Engineer: The target is a retrotransposon gag domain-containing protein from Dendrobium catenatum: MFRDWYVPMTARRSMQDKFNRLVQGDGTIIEYEAEFTMLSRYASHLIPNTEEKFHRFLCGLRDSIRQPLVPLGIKDYSTLVERA

The starting design is a 70-residue minibinder: QEEEEEARERAARAVLAALRGSRVDAKILEIIVTVAKRMLRQSEEGESPRFRRFVNRLIRALERYLRRSS

Folding the sequences together gives this model.
Amino acid sequence: MFRDWYVPMTARRSMQDKFNRLVQGDGTIIEYEAEFTMLSRYASHLIPNTEEKFHRFLCGLRDSIRQPLVPLGIKDYSTLVERA
Amino acid sequence: QEEEEEARERAARAVLAALRGSRVDAKILEIIVTVAKRMLRQSEEGESPRFRRFVNRLIRALERYLRRSS
């Protein structure tokens, strides 16, 4: 009896985990943006406002694109330690 | 107050200088502008004014850079 393996809730948690780890990596920015938009629906409770959503989008960009943007306040940037 | 805003603008200029040296494709920057504009429209007028000013500065700077490139 292994029909208990189907789990919409498990898939939903998996989608949330994917969103938390989502990065562009070697993919195109178009593919990344599309996946970000799709997965963000499962994480609406984790991104309570547009500011957080945009910062997460920036944080997942491939390094060559993301690094020049770090000074603008990417969430993952070390300036959070500055207590500004 | 005004010093903090000028510091934010200096950061935006640092971003533009870094983009110029990093060889980021203009098409990639256009997509970022498109996403930023979409999120700004979705954020409503009541969202944090600091966030909206920040995003507007980013958009304006990137568009200026792209205009000179296109």

Where do they meet?

Analyst: The binder's three helices cover a mostly helical, hydrophobic target surface including I29, F54, I65, P68 and L72, with target E33 and E51 nearby. Every structure and binding outcome here is computed, not measured.

Engineer: Binder V24, in a loop, touches target I65, and M39, in helix 2, touches target T50, K53 and F54. Is V24F/M39F neutral for binding?

Analyst: No, it's predicted to be detrimental. F39 keeps the same partners. F24 adds target S64 and P68, but binder L19 loses P68, suggesting crowding.

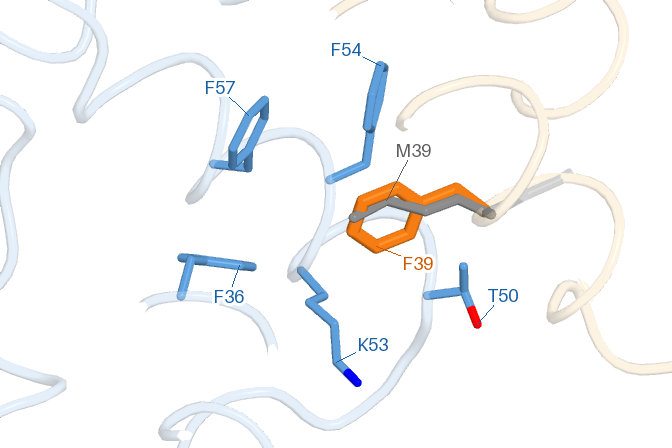
M39F beside target T50, K53 and F54, with the old side chain gray, the new one orange and target residues blue. In every panel, a dashed line is a polar contact in that particular model; the text follows the consensus of the predictions, so the two can differ.

Engineer: Binder I28, in helix 2, rests on target I29 and I65. What does I28D do, paired with M39F?

Analyst: It strengthens predicted binding, making this the running best. Both positions keep their partners, so the contacts don't explain the gain. With M39F in both variants, V24F looks the likelier culprit earlier.

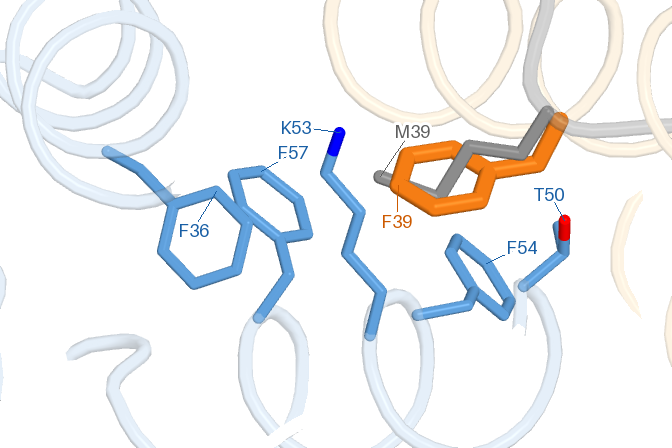
M39F among target F36, T50, K53, F54 and F57.

Engineer: In helix 3, binder L58 contacts target F54, L58, L69 and L72, while L62 grazes target L69. Does L58D/L62F weaken or strengthen binding?

Analyst: It weakens it greatly in the prediction, which finds no reliable binding arrangement. Burying a carboxylate among hydrophobic residues is probably costly, though F62 may contribute.

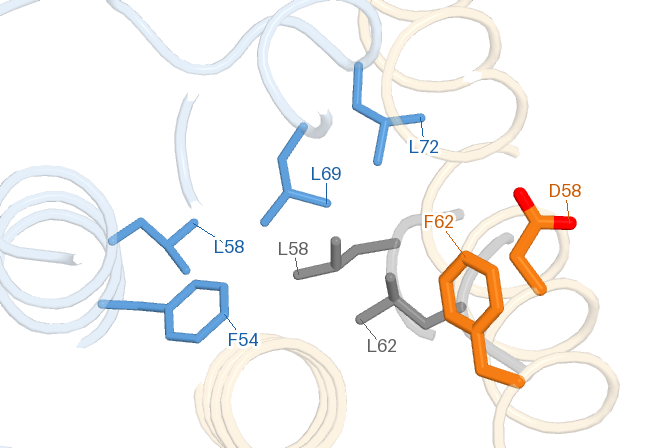
L58D/L62F laid onto the earlier pose, near target F54, L58, L69 and L72.

Engineer: In helix 1, binder A14 touches target P71, and A18 touches target P68. Does A14Q/A18N weaken or strengthen the association?

Analyst: It strengthens the modelled association and becomes the running best. Both contacts remain, and N18 hydrogen-bonds to the backbone of target P68. That plausibly helps, though Q14 could share the credit.

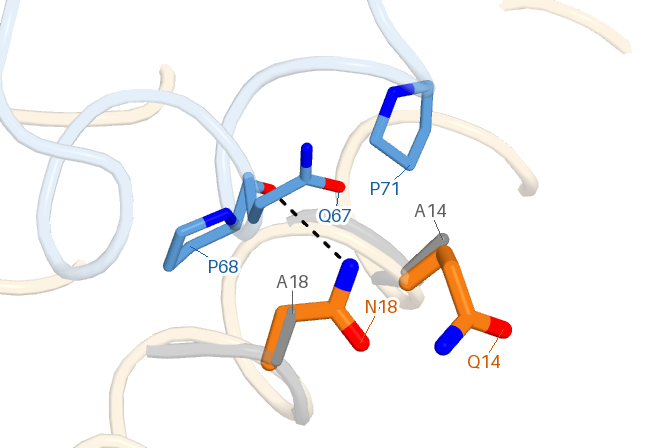
A18N and A14Q beside target Q67, P68 and P71.

Engineer: Binder L19 lies against target P68, and R38 forms a salt bridge with target E33. Tell me what L19Y/R38Q does to affinity.

Analyst: It lowers predicted affinity. Y19 additionally reaches target S64 and Q67, but Q38 loses the bridge and helix 1's contacts rearrange. Either could be responsible.

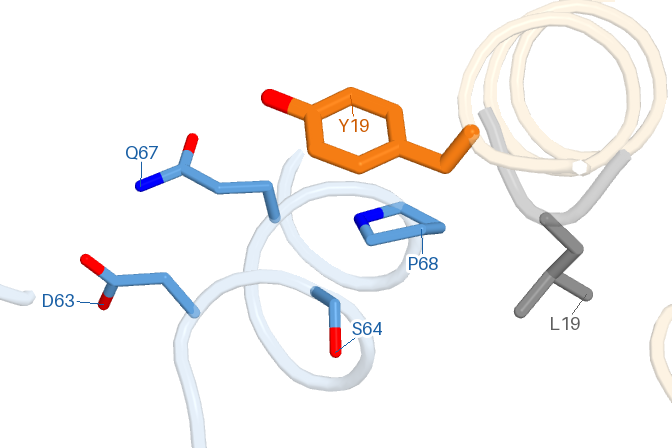
L19Y near target S64, Q67 and P68, with the old binder laid onto the new pose.

Engineer: Binder F51, in helix 3, touches target T50, E51 and F54, and L58 occupies its hydrophobic patch. Is F51M/L58R neutral?

Analyst: No, it's computed to be detrimental. R58 bridges to target E51 and hydrogen-bonds to the target L72 backbone, but M51 loses target T50 and F54. The polar gains apparently don't repay the lost packing.

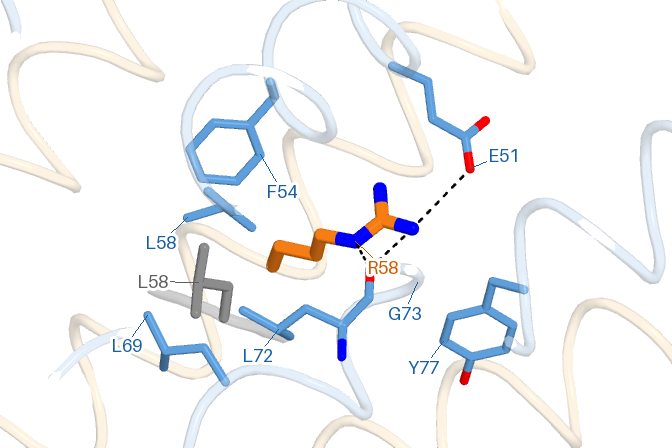
L58R near target E51, F54 and L72.

Engineer: In helix 2, binder I31 touches target I29 and I30, and I32 touches target I29. What does I31E/I32L do?

Analyst: It strengthens predicted binding and is carried forward. E31 hydrogen-bonds to the backbone of target I29 and I30, L32 switches to target L61, and binder R50 gains a salt bridge with target E51. Any of these might help.

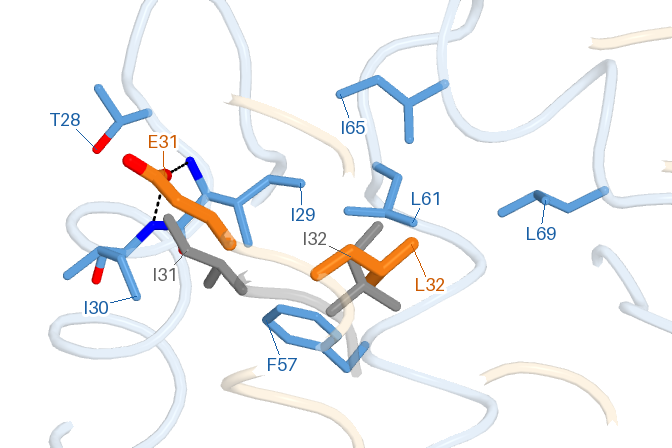
I32L and I31E near target I29, I30 and L61.

Engineer: Binder N18 has its hydrogen bond to target P68, and F39 contacts target K53, F54 and F57. Does N18W/F39W weaken or strengthen binding?

Analyst: It weakens modelled binding sharply. W18 loses the hydrogen bond, while W39 trades target F57 for F36 and T50. Binder A36 also loses target F54, so the larger rings may disturb neighboring packing.

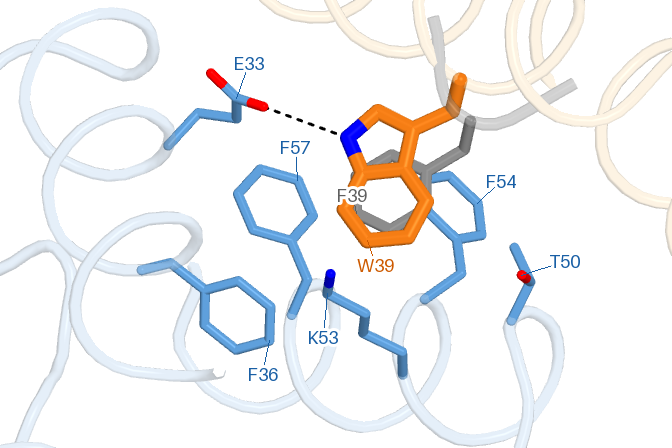
F39W among target F36, T50, K53, F54 and F57.

Engineer: Binder L32 touches target L61, and binder F54 spans target F54, H55, L58, L72 and I74. Does L32F/F54T weaken or strengthen the association?

Analyst: The predicted association weakens. F32 adds target L58 and L69, but T54 makes no lasting contact, and binder D28 loses a salt bridge with target R62. Threonine is probably too small to replace the ring.

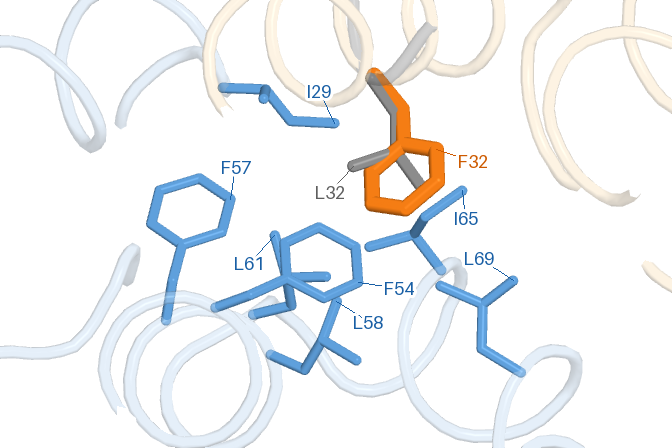
L32F near target L58, L61 and L69.

Engineer: Binder Q42 brushes target T50 and K53, and S43 brushes T50. Tell me what Q42E/S43A does to affinity.

Analyst: Predicted affinity is about unchanged, and the running best stays. Both positions remain peripheral, and E42 forms no salt bridge with target K53.

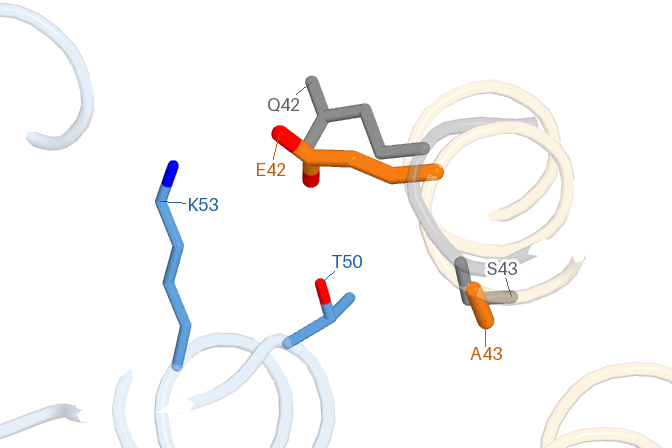
Q42E and S43A beside target T50 and K53.

Engineer: Binder E5 has no persistent target contact, while L58 now touches target F54, L69 and L72. Is E5R/L58A neutral?

Analyst: No, it's predicted to be detrimental. R5 also stays clear of the target, and A58 only grazes target L72. The vacated hydrophobic space is the likely cost.

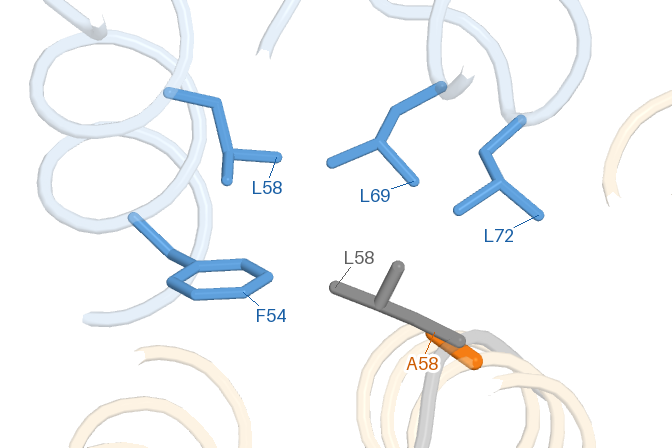
L58A facing target F54, L58, L69 and L72.

Engineer: Binder R38 pairs with target E33, and binder F54 has its broad patch. What does R38K/F54L do?

Analyst: It weakens computed binding. K38 preserves the bridge, but L54 retains only target L72. That suggests position 54 needs the ring's reach as well as hydrophobicity.

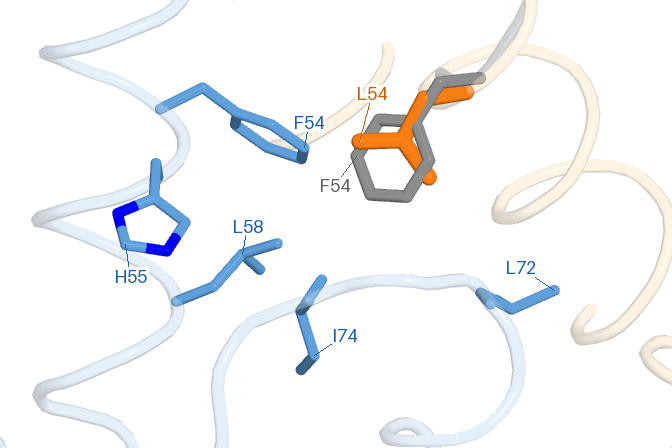
F54L facing target F54, H55, L58, L72 and I74.

Engineer: Binder A12 makes no regular contact, and E31 hydrogen-bonds to target I29 and I30. Does A12V/E31A weaken or strengthen binding?

Analyst: Neither; predicted binding is roughly steady, so the running best stands. V12 skims target L72, and A31 keeps the packing without the hydrogen bonds. Binder D28 now bonds to the target I29 backbone and Q24, perhaps compensating, although it loses its bridge to target R62.

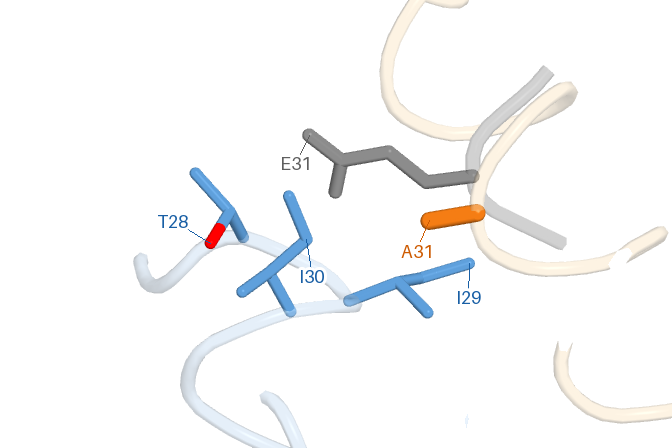
E31A beside target T28, I29 and I30.

Engineer: Binder A11 touches target P71, and L58 sits against target F54, L69 and L72. Does A11L/L58R weaken or strengthen the association?

Analyst: It greatly weakens the modelled association. L11 moves to target L72, and R58 only skims target L72 and G73, with no salt bridge this time. Charge again seems ill-suited here, though L11 may add to the damage.

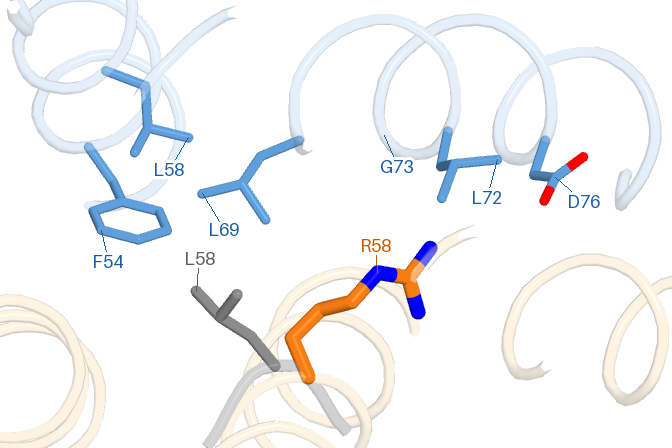
L58R near target F54, L69, L72 and G73.

Engineer: Binder N18 bonds to target P68, and F51 touches target T50, E51 and F54. Tell me what N18V/F51M does to affinity.

Analyst: Predicted affinity falls steeply. V18 still touches P68, but its side chain cannot hydrogen-bond, and M51 loses target T50. Both positions have featured in earlier setbacks, so the blame can't be divided.

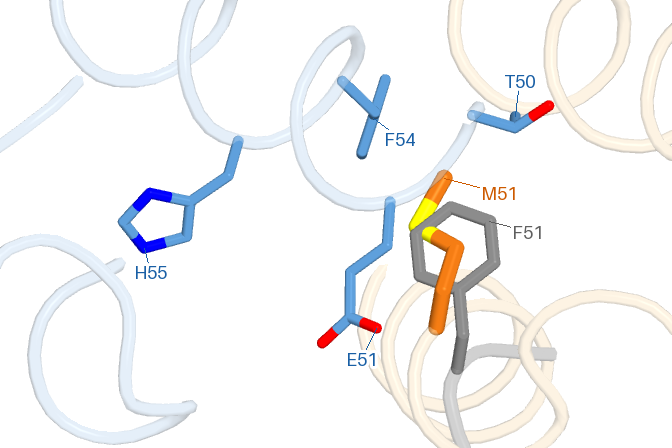
F51M near target T50, E51, F54 and H55.

Engineer: Binder A11 rests on target P71, and L32 on target L61. Is A11V/L32F neutral?

Analyst: No, it's modelled as detrimental. V11 adds target L72, and F32 adds target F54, L58, L69 and L72. However, binder A36 and F54 both lose target F54, so the ring may displace existing packing.

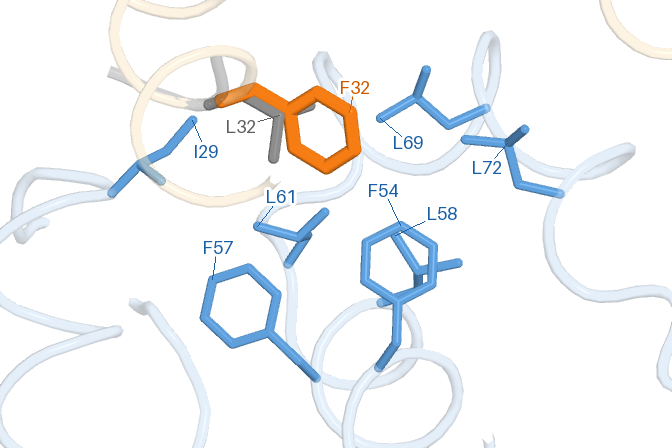
L32F among target F54, L58, L61, L69 and L72.

Engineer: Binder Q42 skims target T50 and K53. Loop residue E47 hydrogen-bonds to the target T50 backbone but lies near the like-charged target E51. What does Q42E/E47K do?

Analyst: Nothing notable; predicted binding holds steady and the running best remains. E42 stays marginal, K47 lets go of the target, and binder R50 loses its bridge. Relieved repulsion may offset those losses.

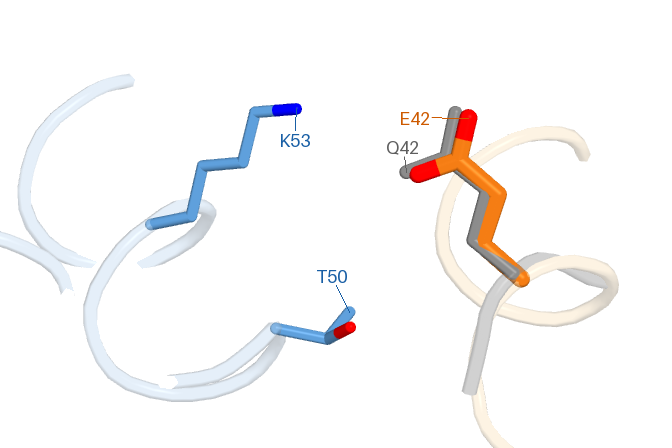
Q42E beside target T50 and K53.

Engineer: Binder V24 touches target I65, and R50 pairs with target E51. Does V24L/R50M weaken or strengthen binding?

Analyst: It weakens predicted binding. L24 adds target S64, while M50 loses contact. The bridge has also vanished in neutral variants, so extra bulk at 24 may matter, as suspected with V24F.

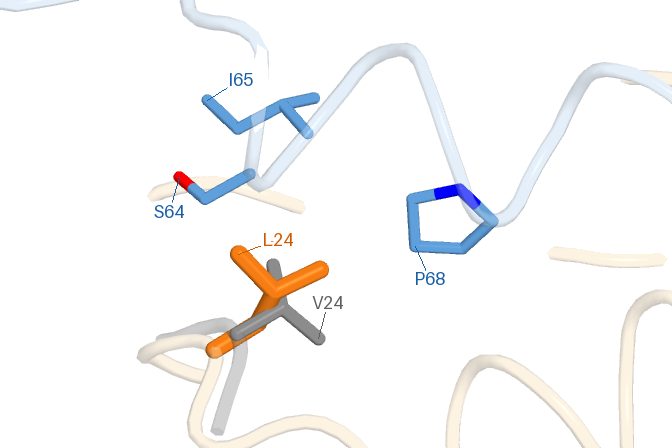
V24L beside target S64, I65 and P68.

Engineer: Which design is best overall?

Analyst: The one carrying A14Q/A18N/I28D/I31E/I32L/M39F, predicted to bind far better than the start, with a confidently modelled interface: QEEEEEARERAARQVLANLRGSRVDAKDLEELVTVAKRFLRQSEEGESPRFRRFVNRLIRALERYLRRSS

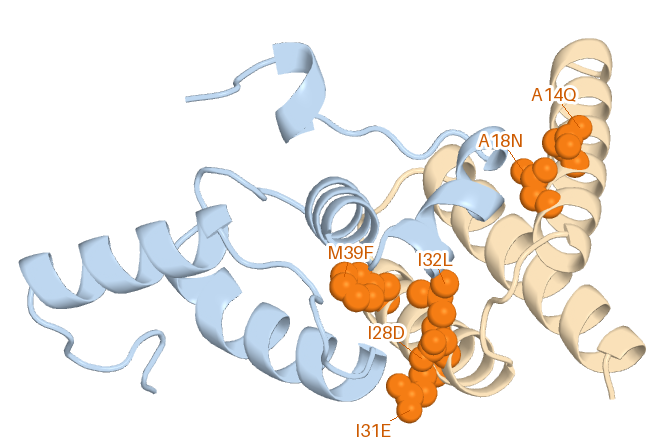
The final complex, with the target pale blue, the binder pale orange and side chains that differ from the start as orange spheres.

Engineer: What does this target want from a binder?

Analyst: The predictions favor a hydrophobic center: binder phenylalanines at 39, 51 and 54 around target F54, leucine at 58 against target L69 and L72, and leucine at 32 against target L61. Binder V15, L19, V24 and V35 extend that packing.

Around it, they favor asparagine at 18 for the target P68 backbone, a positive residue at 38 for target E33, and aspartate at 28 near target R62. Binder positions 31, 42, 43 and 47 appear tolerant.

They disfavor charge or a small side chain at 58, loss of the ring at 51 or 54, and extra bulk at 11, 24 or 32, even when it adds contacts. Because the changes come in pairs, each single-position preference remains an inference.